Scientist: The target is transcription factor Adf-1-like isoform X2, from Dacini: MNDEKVIEEVRAREILYNKACVGYRVPSKKKAAWVSVAKELGATDEQCSKRWLTLRERFSREVRKMESPSGSGASNTETWPLFDNMSFLKLYIQPRPNRCTTNIFQK

The starting binder is a nanobody: QWQLVESGGGLVQAGGSLRLSCTASGFSVSRSVQGWYRQTAGNEREWVAFIIRSGSTDYADSVKGRFTISRDNAKNTVYLQMNSLKPEDTAVYYCAAAPINRPYISWGQGTPVTVSS

The two are predicted to dock like this:
Amino acid sequence: MNDEKVIEEVRAREILYNKACVGYRVPSKKKAAWVSVAKELGATDEQCSKRWLTLRERFSREVRKMESPSGSGASNTETWPLFDNMSFLKLYIQPRPNRCTTNIFQK
Amino acid sequence: QWQLVESGGGLVQAGGSLRLSCTASGFSVSRSVQGWYRQTAGNEREWVAFIIRSGSTDYADSVKGRFTISRDNAKNTVYLQMNSLKPEDTAVYYCAAAPINRPYISWGQGTPVTVSS
């Protein structure tokens, strides 16, 4: 299963990563979205969602490395080859106001 | 310090076209991920399109084939070309940007688009 293609198919389906999306907390609608991803990838919906979770957790770690207060984080070069592919997740901050916090990146 | 300014909204007939612009100041669009969002009254903001640093793009299903996001690094501007507009596309359109090396995003003020039948 190609990770770039997993990211591409998830990115096209906002319900899979935007907590504000209608249907985000509705299991049948999220499952339908994962089944659609799985169809494009020739895999099962469970395989796709599990792989996505792994990728998202890696992205969270990479983001935290860039936010390090040591100063090196502000100038660090991304070393994970999929970082740019995942970067759209940075746009999922709670809408108002522009001051804090994205639940995508918080644990 | 960091600003995004949208322009290009307005009133257009169904089937028509508009081009929205989003100009950044204080940071470079070439080192950022950008998106377009839209919002109708009483609803959450809905994603429309992304462009990531490499230039790869993606679109919400409702706009695929009709809308195109693009970027002009020299003008520090991101565009949304909207063709074959429908009354359902009526909304306030917002651009958003997240520099790769920063923890937060910037939003524009929004530009209203009205599509009449």

How does it sit, numbering each chain sequentially?

Colleague: Every structure and binding outcome here is computed, and none is measured. The nanobody covers a helical stretch of the target around S87, F88, K90, L91 and Y92, using V33 in CDR1, framework Y37, F50 in CDR2 and much of CDR3. Nearby, binder R53 and D58 form salt bridges with target E78 and R11, respectively.

Scientist: What is your best estimate of whether G35T/I52T/P103V strengthens, weakens or preserves binding?

Colleague: Weakens, by this estimate. Binder G35 in CDR1 grazes target L91, I52 in CDR2 lies lightly against the D84 region, and P103 in CDR3 rests on target E67. The variant cannot be placed reliably, so contacts don't reveal which mutation is responsible.

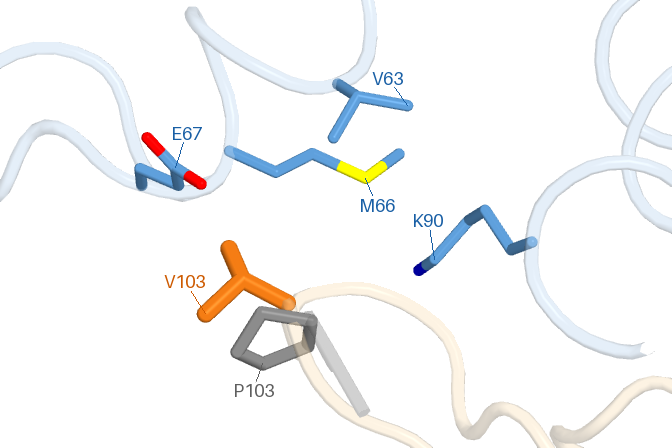
P103V near target M66, E67 and K90, with the old side chain gray, the new one orange and target residues blue. The close-ups each come from a single predicted structure, whose polar contacts are dashed; the description keeps to bonds found in a majority of the models.

Scientist: What does V33P/F50L do to affinity?

Colleague: Lowers it, in the prediction, and leaves the pose uncertain. Binder V33 normally meets target S87 and L91, while F50 nestles among R11, Y17, F88, L91 and Y92. Proline constrains the backbone and leucine lacks a broad ring, so either could spoil that fit.

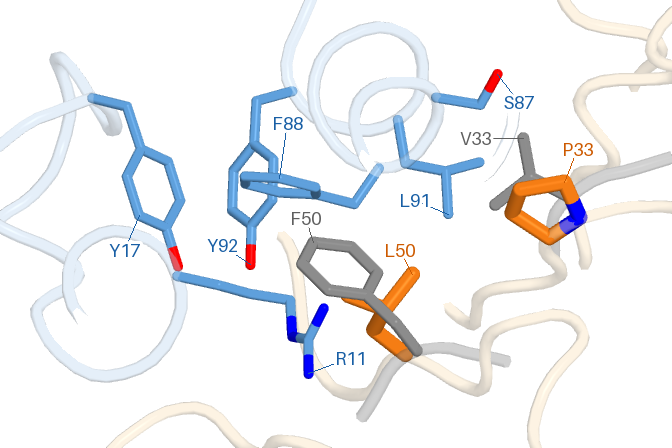
V33P/F50L beside target R11, S87, F88, L91 and Y92.

Scientist: Would G35P be worth keeping for binding purposes?

Colleague: No, predicted binding declines, and no dependable pose emerges. Binder G35 only brushes target L91, but proline adds bulk and removes a backbone hydrogen-bond donor, which may distort the nanobody here. The starting design remains the parent sequence.

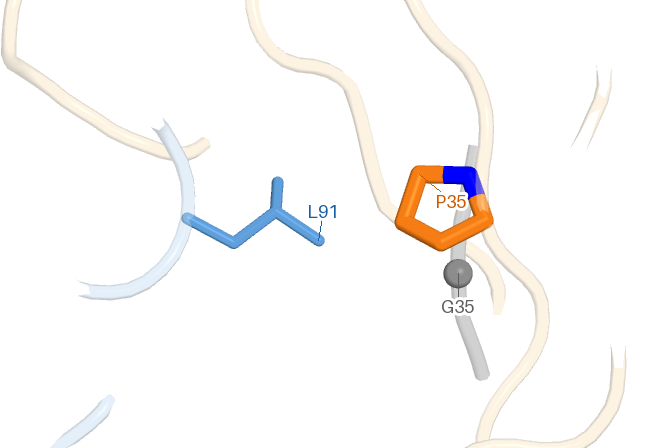
G35P beside target L91.

Scientist: Briefly: P103R and binding?

Colleague: Improves it greatly, as modelled, giving a new parent sequence. Where proline simply rests on target E67, arginine keeps that contact and adds a salt bridge and a backbone hydrogen bond. Pairing with the acidic loop residue apparently outweighs any repulsion from nearby target R96.

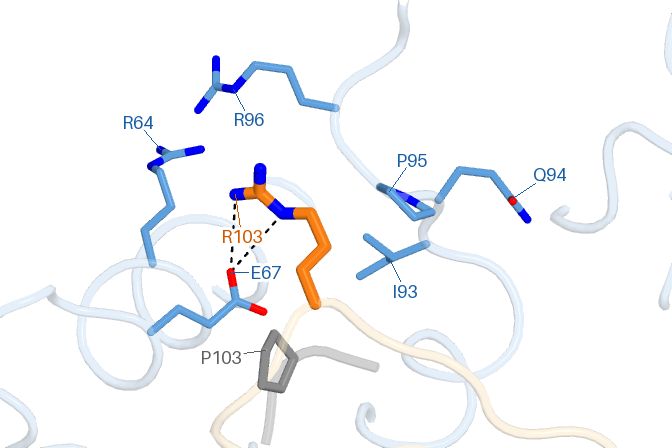
P103R among target E67, I93 and R96.

Scientist: From there, would you expect Q34T/I52R/I100A to strengthen, weaken or preserve binding?

Colleague: Weaken it sharply, by this estimate. In the parent sequence, Q34 skims target L91, I52 leans on D84, and I100 lies against M66 and F83 with a backbone hydrogen bond to K90. Alanine could forfeit that hydrophobic packing, but with three mutations and no trustworthy pose, the cause stays open.

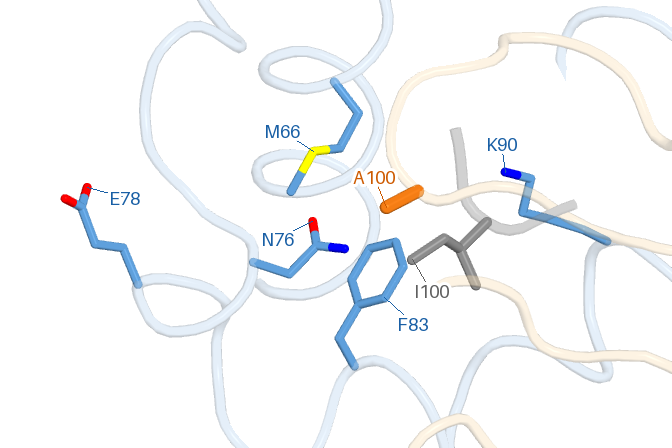
I100A near target M66, F83 and K90.

Scientist: What does F50V do to affinity?

Colleague: Lowers predicted affinity severely. The binder's F50 ring spans target R11, F88, L91 and Y92. The variant has no reliable placement, but valine is probably too short to fill this largely hydrophobic patch.

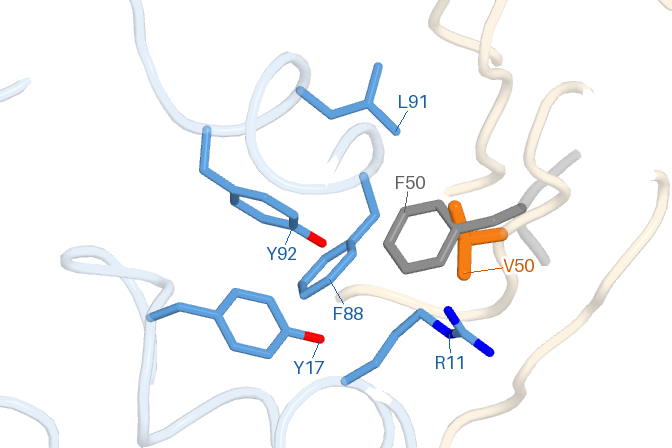
F50V facing target R11, F88, L91 and Y92.

Scientist: If R31N/D58Y were adopted, would it be worth keeping?

Colleague: Yes, computed binding improves, and both join the parent sequence. Binder position 31 in CDR1 has no consistent contact either way. At 58 in CDR2, tyrosine gives up the salt bridge to target R11 but still lies against it, and aromatic rings often suit arginine. Elsewhere, binder R103 loses its backbone hydrogen bond to E67. The contacts don't clearly explain the gain, and neither mutation is isolated.

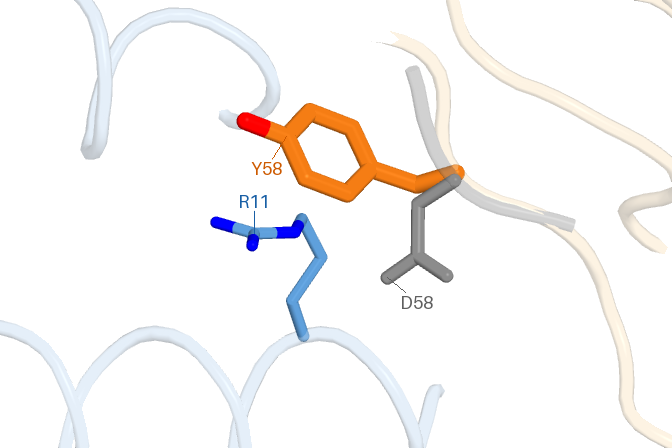
D58Y beside target R11.

Scientist: In short, V33K/A97I/P99W and binding?

Colleague: Impairs it heavily, in the prediction, with the pose unresolved. Lysine brings charge where binder V33 meets target S87 and L91. In CDR3, A97 grazes target L91 and P99 has a backbone hydrogen bond to K90, so larger residues might also crowd the helix.

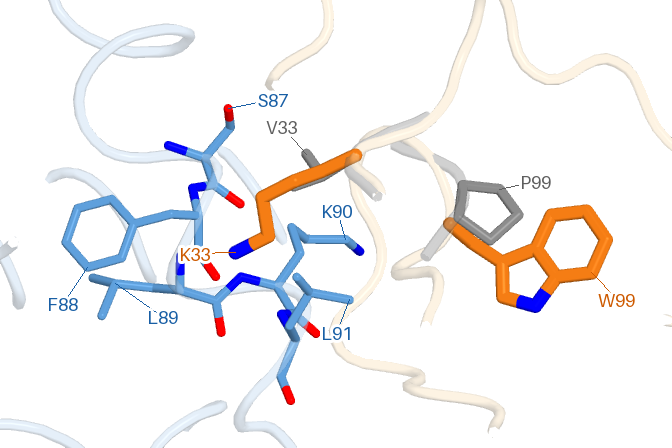
V33K and P99W, laid onto the parent sequence's pose, near target S87, K90 and L91.

Scientist: Does V33N alone strengthen, weaken or preserve binding?

Colleague: Weakens it greatly, by this estimate, and no convincing pose remains. Asparagine is close to valine in size but polar, which suggests that the surface at target S87 and L91 needs a nonpolar partner.

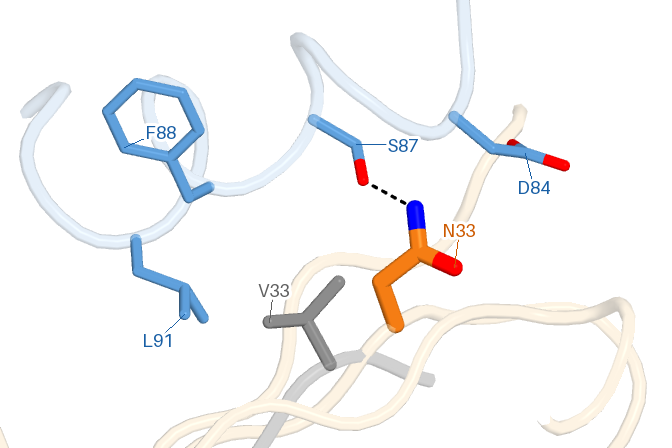
V33N near target S87, F88 and L91.

Scientist: How does R53K affect affinity?

Colleague: Not meaningfully; predicted affinity holds steady. Binder R53 forms a salt bridge with target D84, which lysine hardly reaches. Binder R103 also loses its packing against E67, and I105 against I93. These contacts seem to have some slack, but the parent sequence keeps arginine.

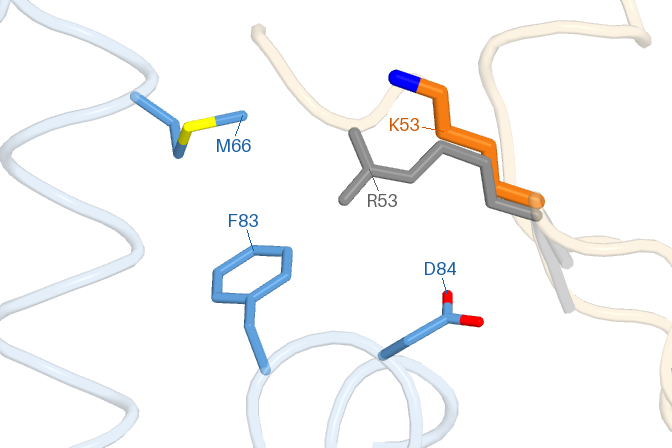
R53K near target M66, F83 and D84.

Scientist: Would F50L/N101Q/I105L be worth adopting?

Colleague: No, modelled binding declines steeply, with no settled pose. This step removes the binder's F50 ring, lengthens N101 at the edge of target M66 and E67, and reshapes I105, which lies along target L91, Y92 and I93. Their effects can't be separated here.

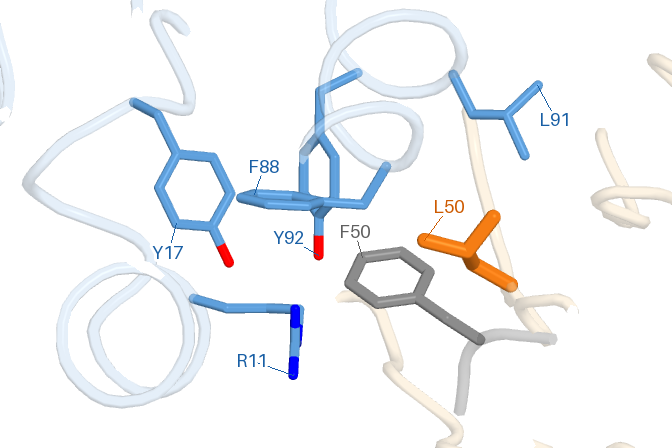
F50L among target R11, F88, L91 and Y92.

Scientist: Briefly: I105L by itself?

Colleague: Impairs predicted binding badly. Leucine is as large as isoleucine and similarly hydrophobic, but branches farther from the backbone. That shape may fit poorly against target L91, Y92 and I93, though the pose is too uncertain to confirm it.

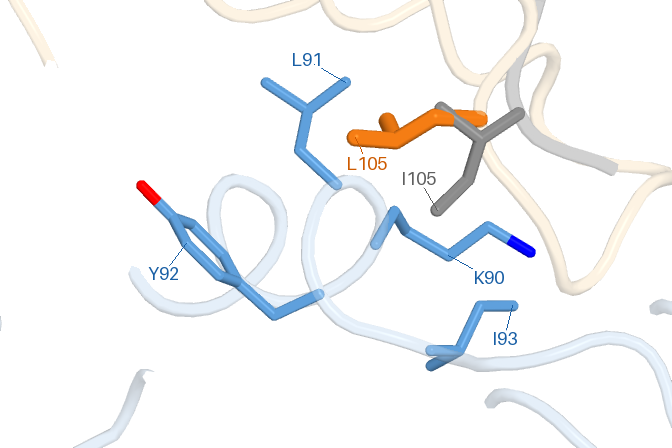
I105L, laid onto the parent sequence's pose, beside target L91, Y92 and I93.

Scientist: What is your estimate for I52K/A97Y: stronger, weaker or unchanged?

Colleague: Much weaker, by this estimate, and without a credible placement. Binder I52 rests on target D84, and A97 just reaches L91. Lysine might seem suited to aspartate, but it could lose isoleucine's packing, or tyrosine could be too bulky.

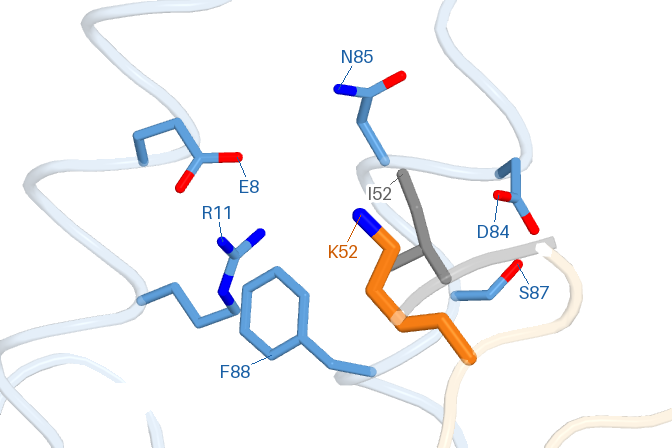
I52K near target R11, D84 and F88.

Scientist: What does S54K/P99E/I105A do to affinity?

Colleague: Raises it, as computed, and all three enter the parent sequence. Binder K54 settles against target D84, which serine only skims. Positions 99 and 100 lose their backbone hydrogen bonds to target K90, and A105 keeps L91 while releasing Y92 and I93. Meanwhile, binder Y104 gains contact with target I93 and Q94, and N101 hydrogen-bonds to the M66 backbone. CDR3 may be settling differently, but no single mutation can take the credit.

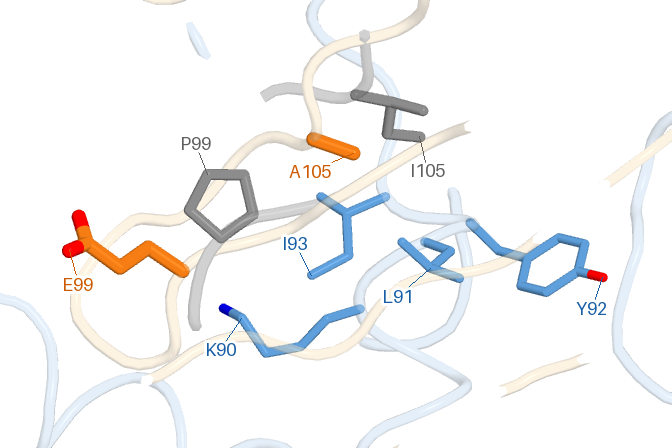
P99E and I105A near target K90, L91, Y92 and I93.

Scientist: Would G35K/E99Y be worth keeping on top of that?

Colleague: No, expected binding falls a long way, and the pose becomes unreliable. Binder G35 and E99 make only glancing contact with target L91 and K90, respectively. Every step replacing G35 fares worse, perhaps for lack of room, though tyrosine may contribute here.

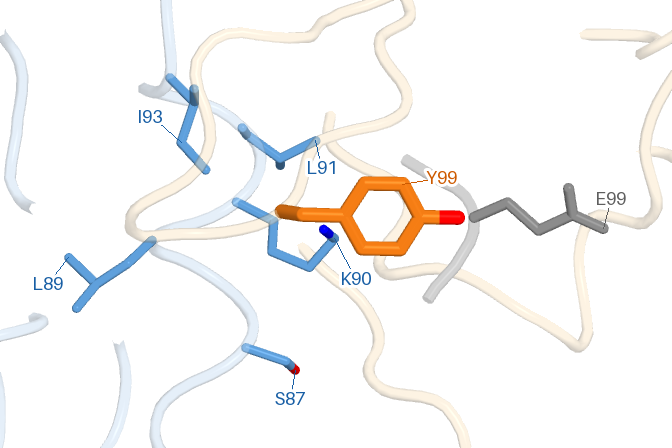
E99Y, laid onto the parent sequence's pose, near target K90 and L91.

Scientist: In brief, F50Y/Y58W and binding?

Colleague: Impairs it, in the prediction. Binder Y50 retains target R11, F88 and L91, but trades packing against Y92 for hydrogen bonds to Y17 and Y92. W58 lies against target R11 as tyrosine does. Burying the new hydroxyl may cost more than its bonds repay, or tryptophan may fit less well.

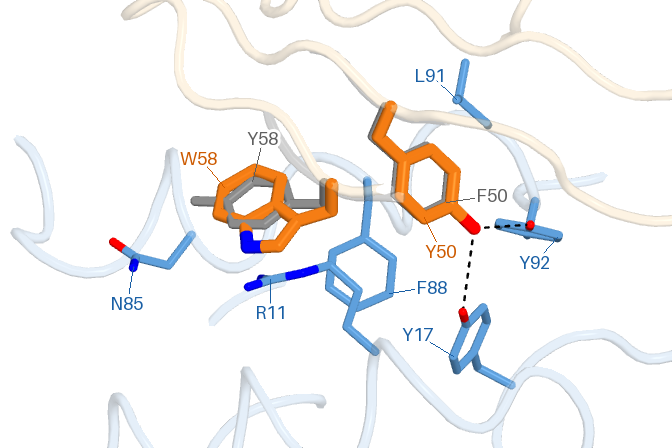
F50Y/Y58W among target R11, Y17, F88 and Y92.

Scientist: Do you expect V33I/Q34T/E99S to strengthen, weaken or preserve binding?

Colleague: Weaken it, by this estimate. Binder I33 reaches target F88 and K90 as well as S87 and L91, positions 34 and 99 remain marginal, and K54 gains a salt bridge to target D84. These added contacts don't explain the decline.

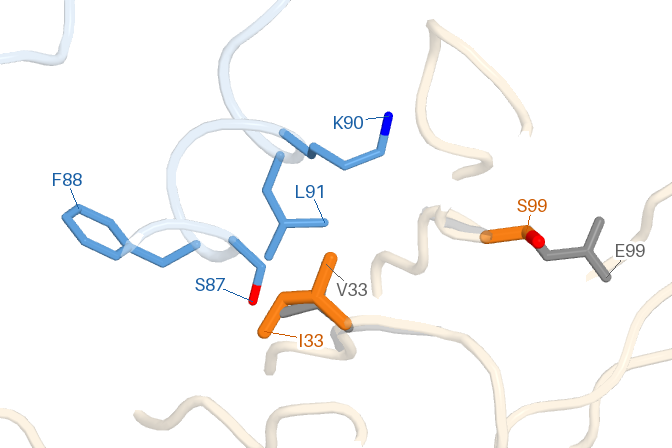
V33I and E99S beside target S87, F88, K90 and L91.

Scientist: What happens to affinity with F50Y/N101A?

Colleague: It drops, as modelled. Binder Y50 again swaps packing against target Y92 for a hydrogen bond, while A101 cannot make asparagine's bond to the M66 backbone. Either loss could matter, despite new contact between binder Y37 and target L91.

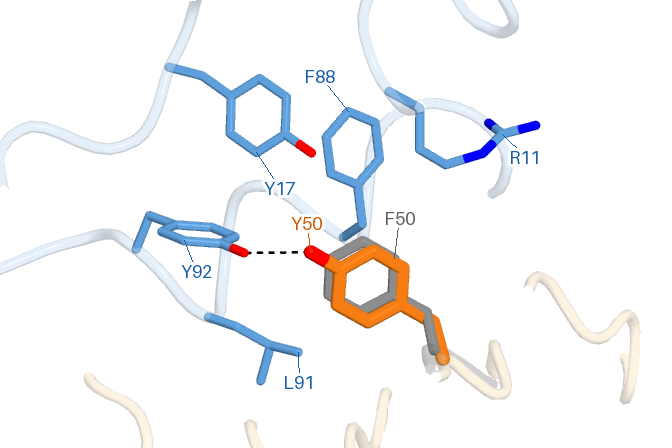
F50Y near target R11, F88, L91 and Y92.

Scientist: If V33L/E99P/R103I were adopted, would it be worth keeping?

Colleague: No, predicted binding declines. Binder L33 adds target F88, and P99 restores the backbone hydrogen bond to K90. I103 still touches target E67 and I93 but cannot form the salt bridge. That is a plausible cost, although binder F50 also loses target Y92, and W47 and N101 lose their hydrogen bonds to E14 and M66.

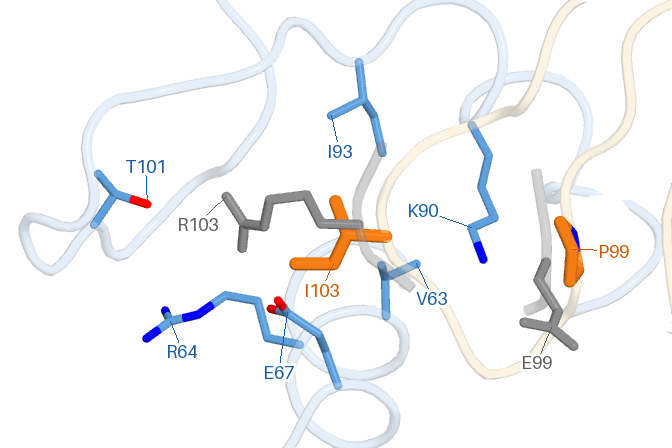
E99P and R103I near target E67, K90 and I93.

Scientist: Which design ranks best overall?

Colleague: The one carrying R31N/S54K/D58Y/P99E/P103R/I105A. Its interface is confidently modelled, and it is predicted to bind far better than the start: QWQLVESGGGLVQAGGSLRLSCTASGFSVSNSVQGWYRQTAGNEREWVAFIIRKGSTYYADSVKGRFTISRDNAKNTVYLQMNSLKPEDTAVYYCAAAEINRRYASWGQGTPVTVSS

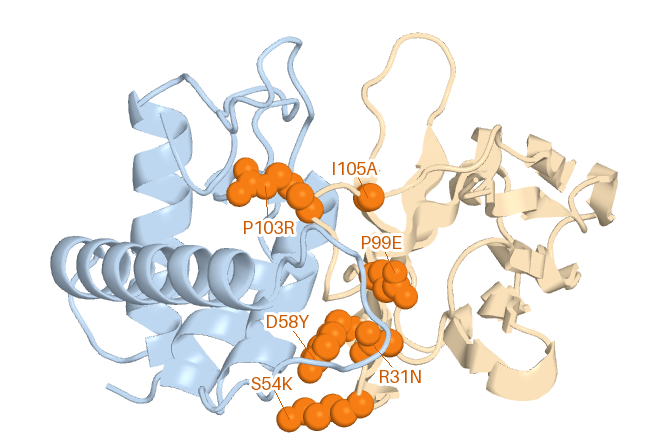
The final complex, with the target pale blue, the binder pale orange and side chains that differ from the start as orange spheres.

Scientist: So what does this target want from a binder?

Colleague: The predictions favor a closely fitted nonpolar center, with binder V33 and F50 against the helix bearing target F88, L91 and Y92, and Y37 hydrogen-bonding to Y92. They also favor arginine at binder 103 opposite target E67, the only gain traced to a single mutation.

Around that center, the best design sets basic R53 and K54 against target D84, and aromatic Y58 against R11. In CDR3, hydrophobic I100 covers target M66 and F83, N101 bonds to the M66 backbone, and Y104 lies along I93 to P95. Framework E44 and W47 extend the interface to target C21, V22 and E14.

The predictions argue against asparagine at binder 33, proline at 35, valine at 50 and leucine at 105, even though alanine is accommodated at 105. With less certainty, because the mutations come in combinations, they also disfavor the other replacements tried at 33, 35 and 50, polar or charged residues at 52, and added bulk at 97.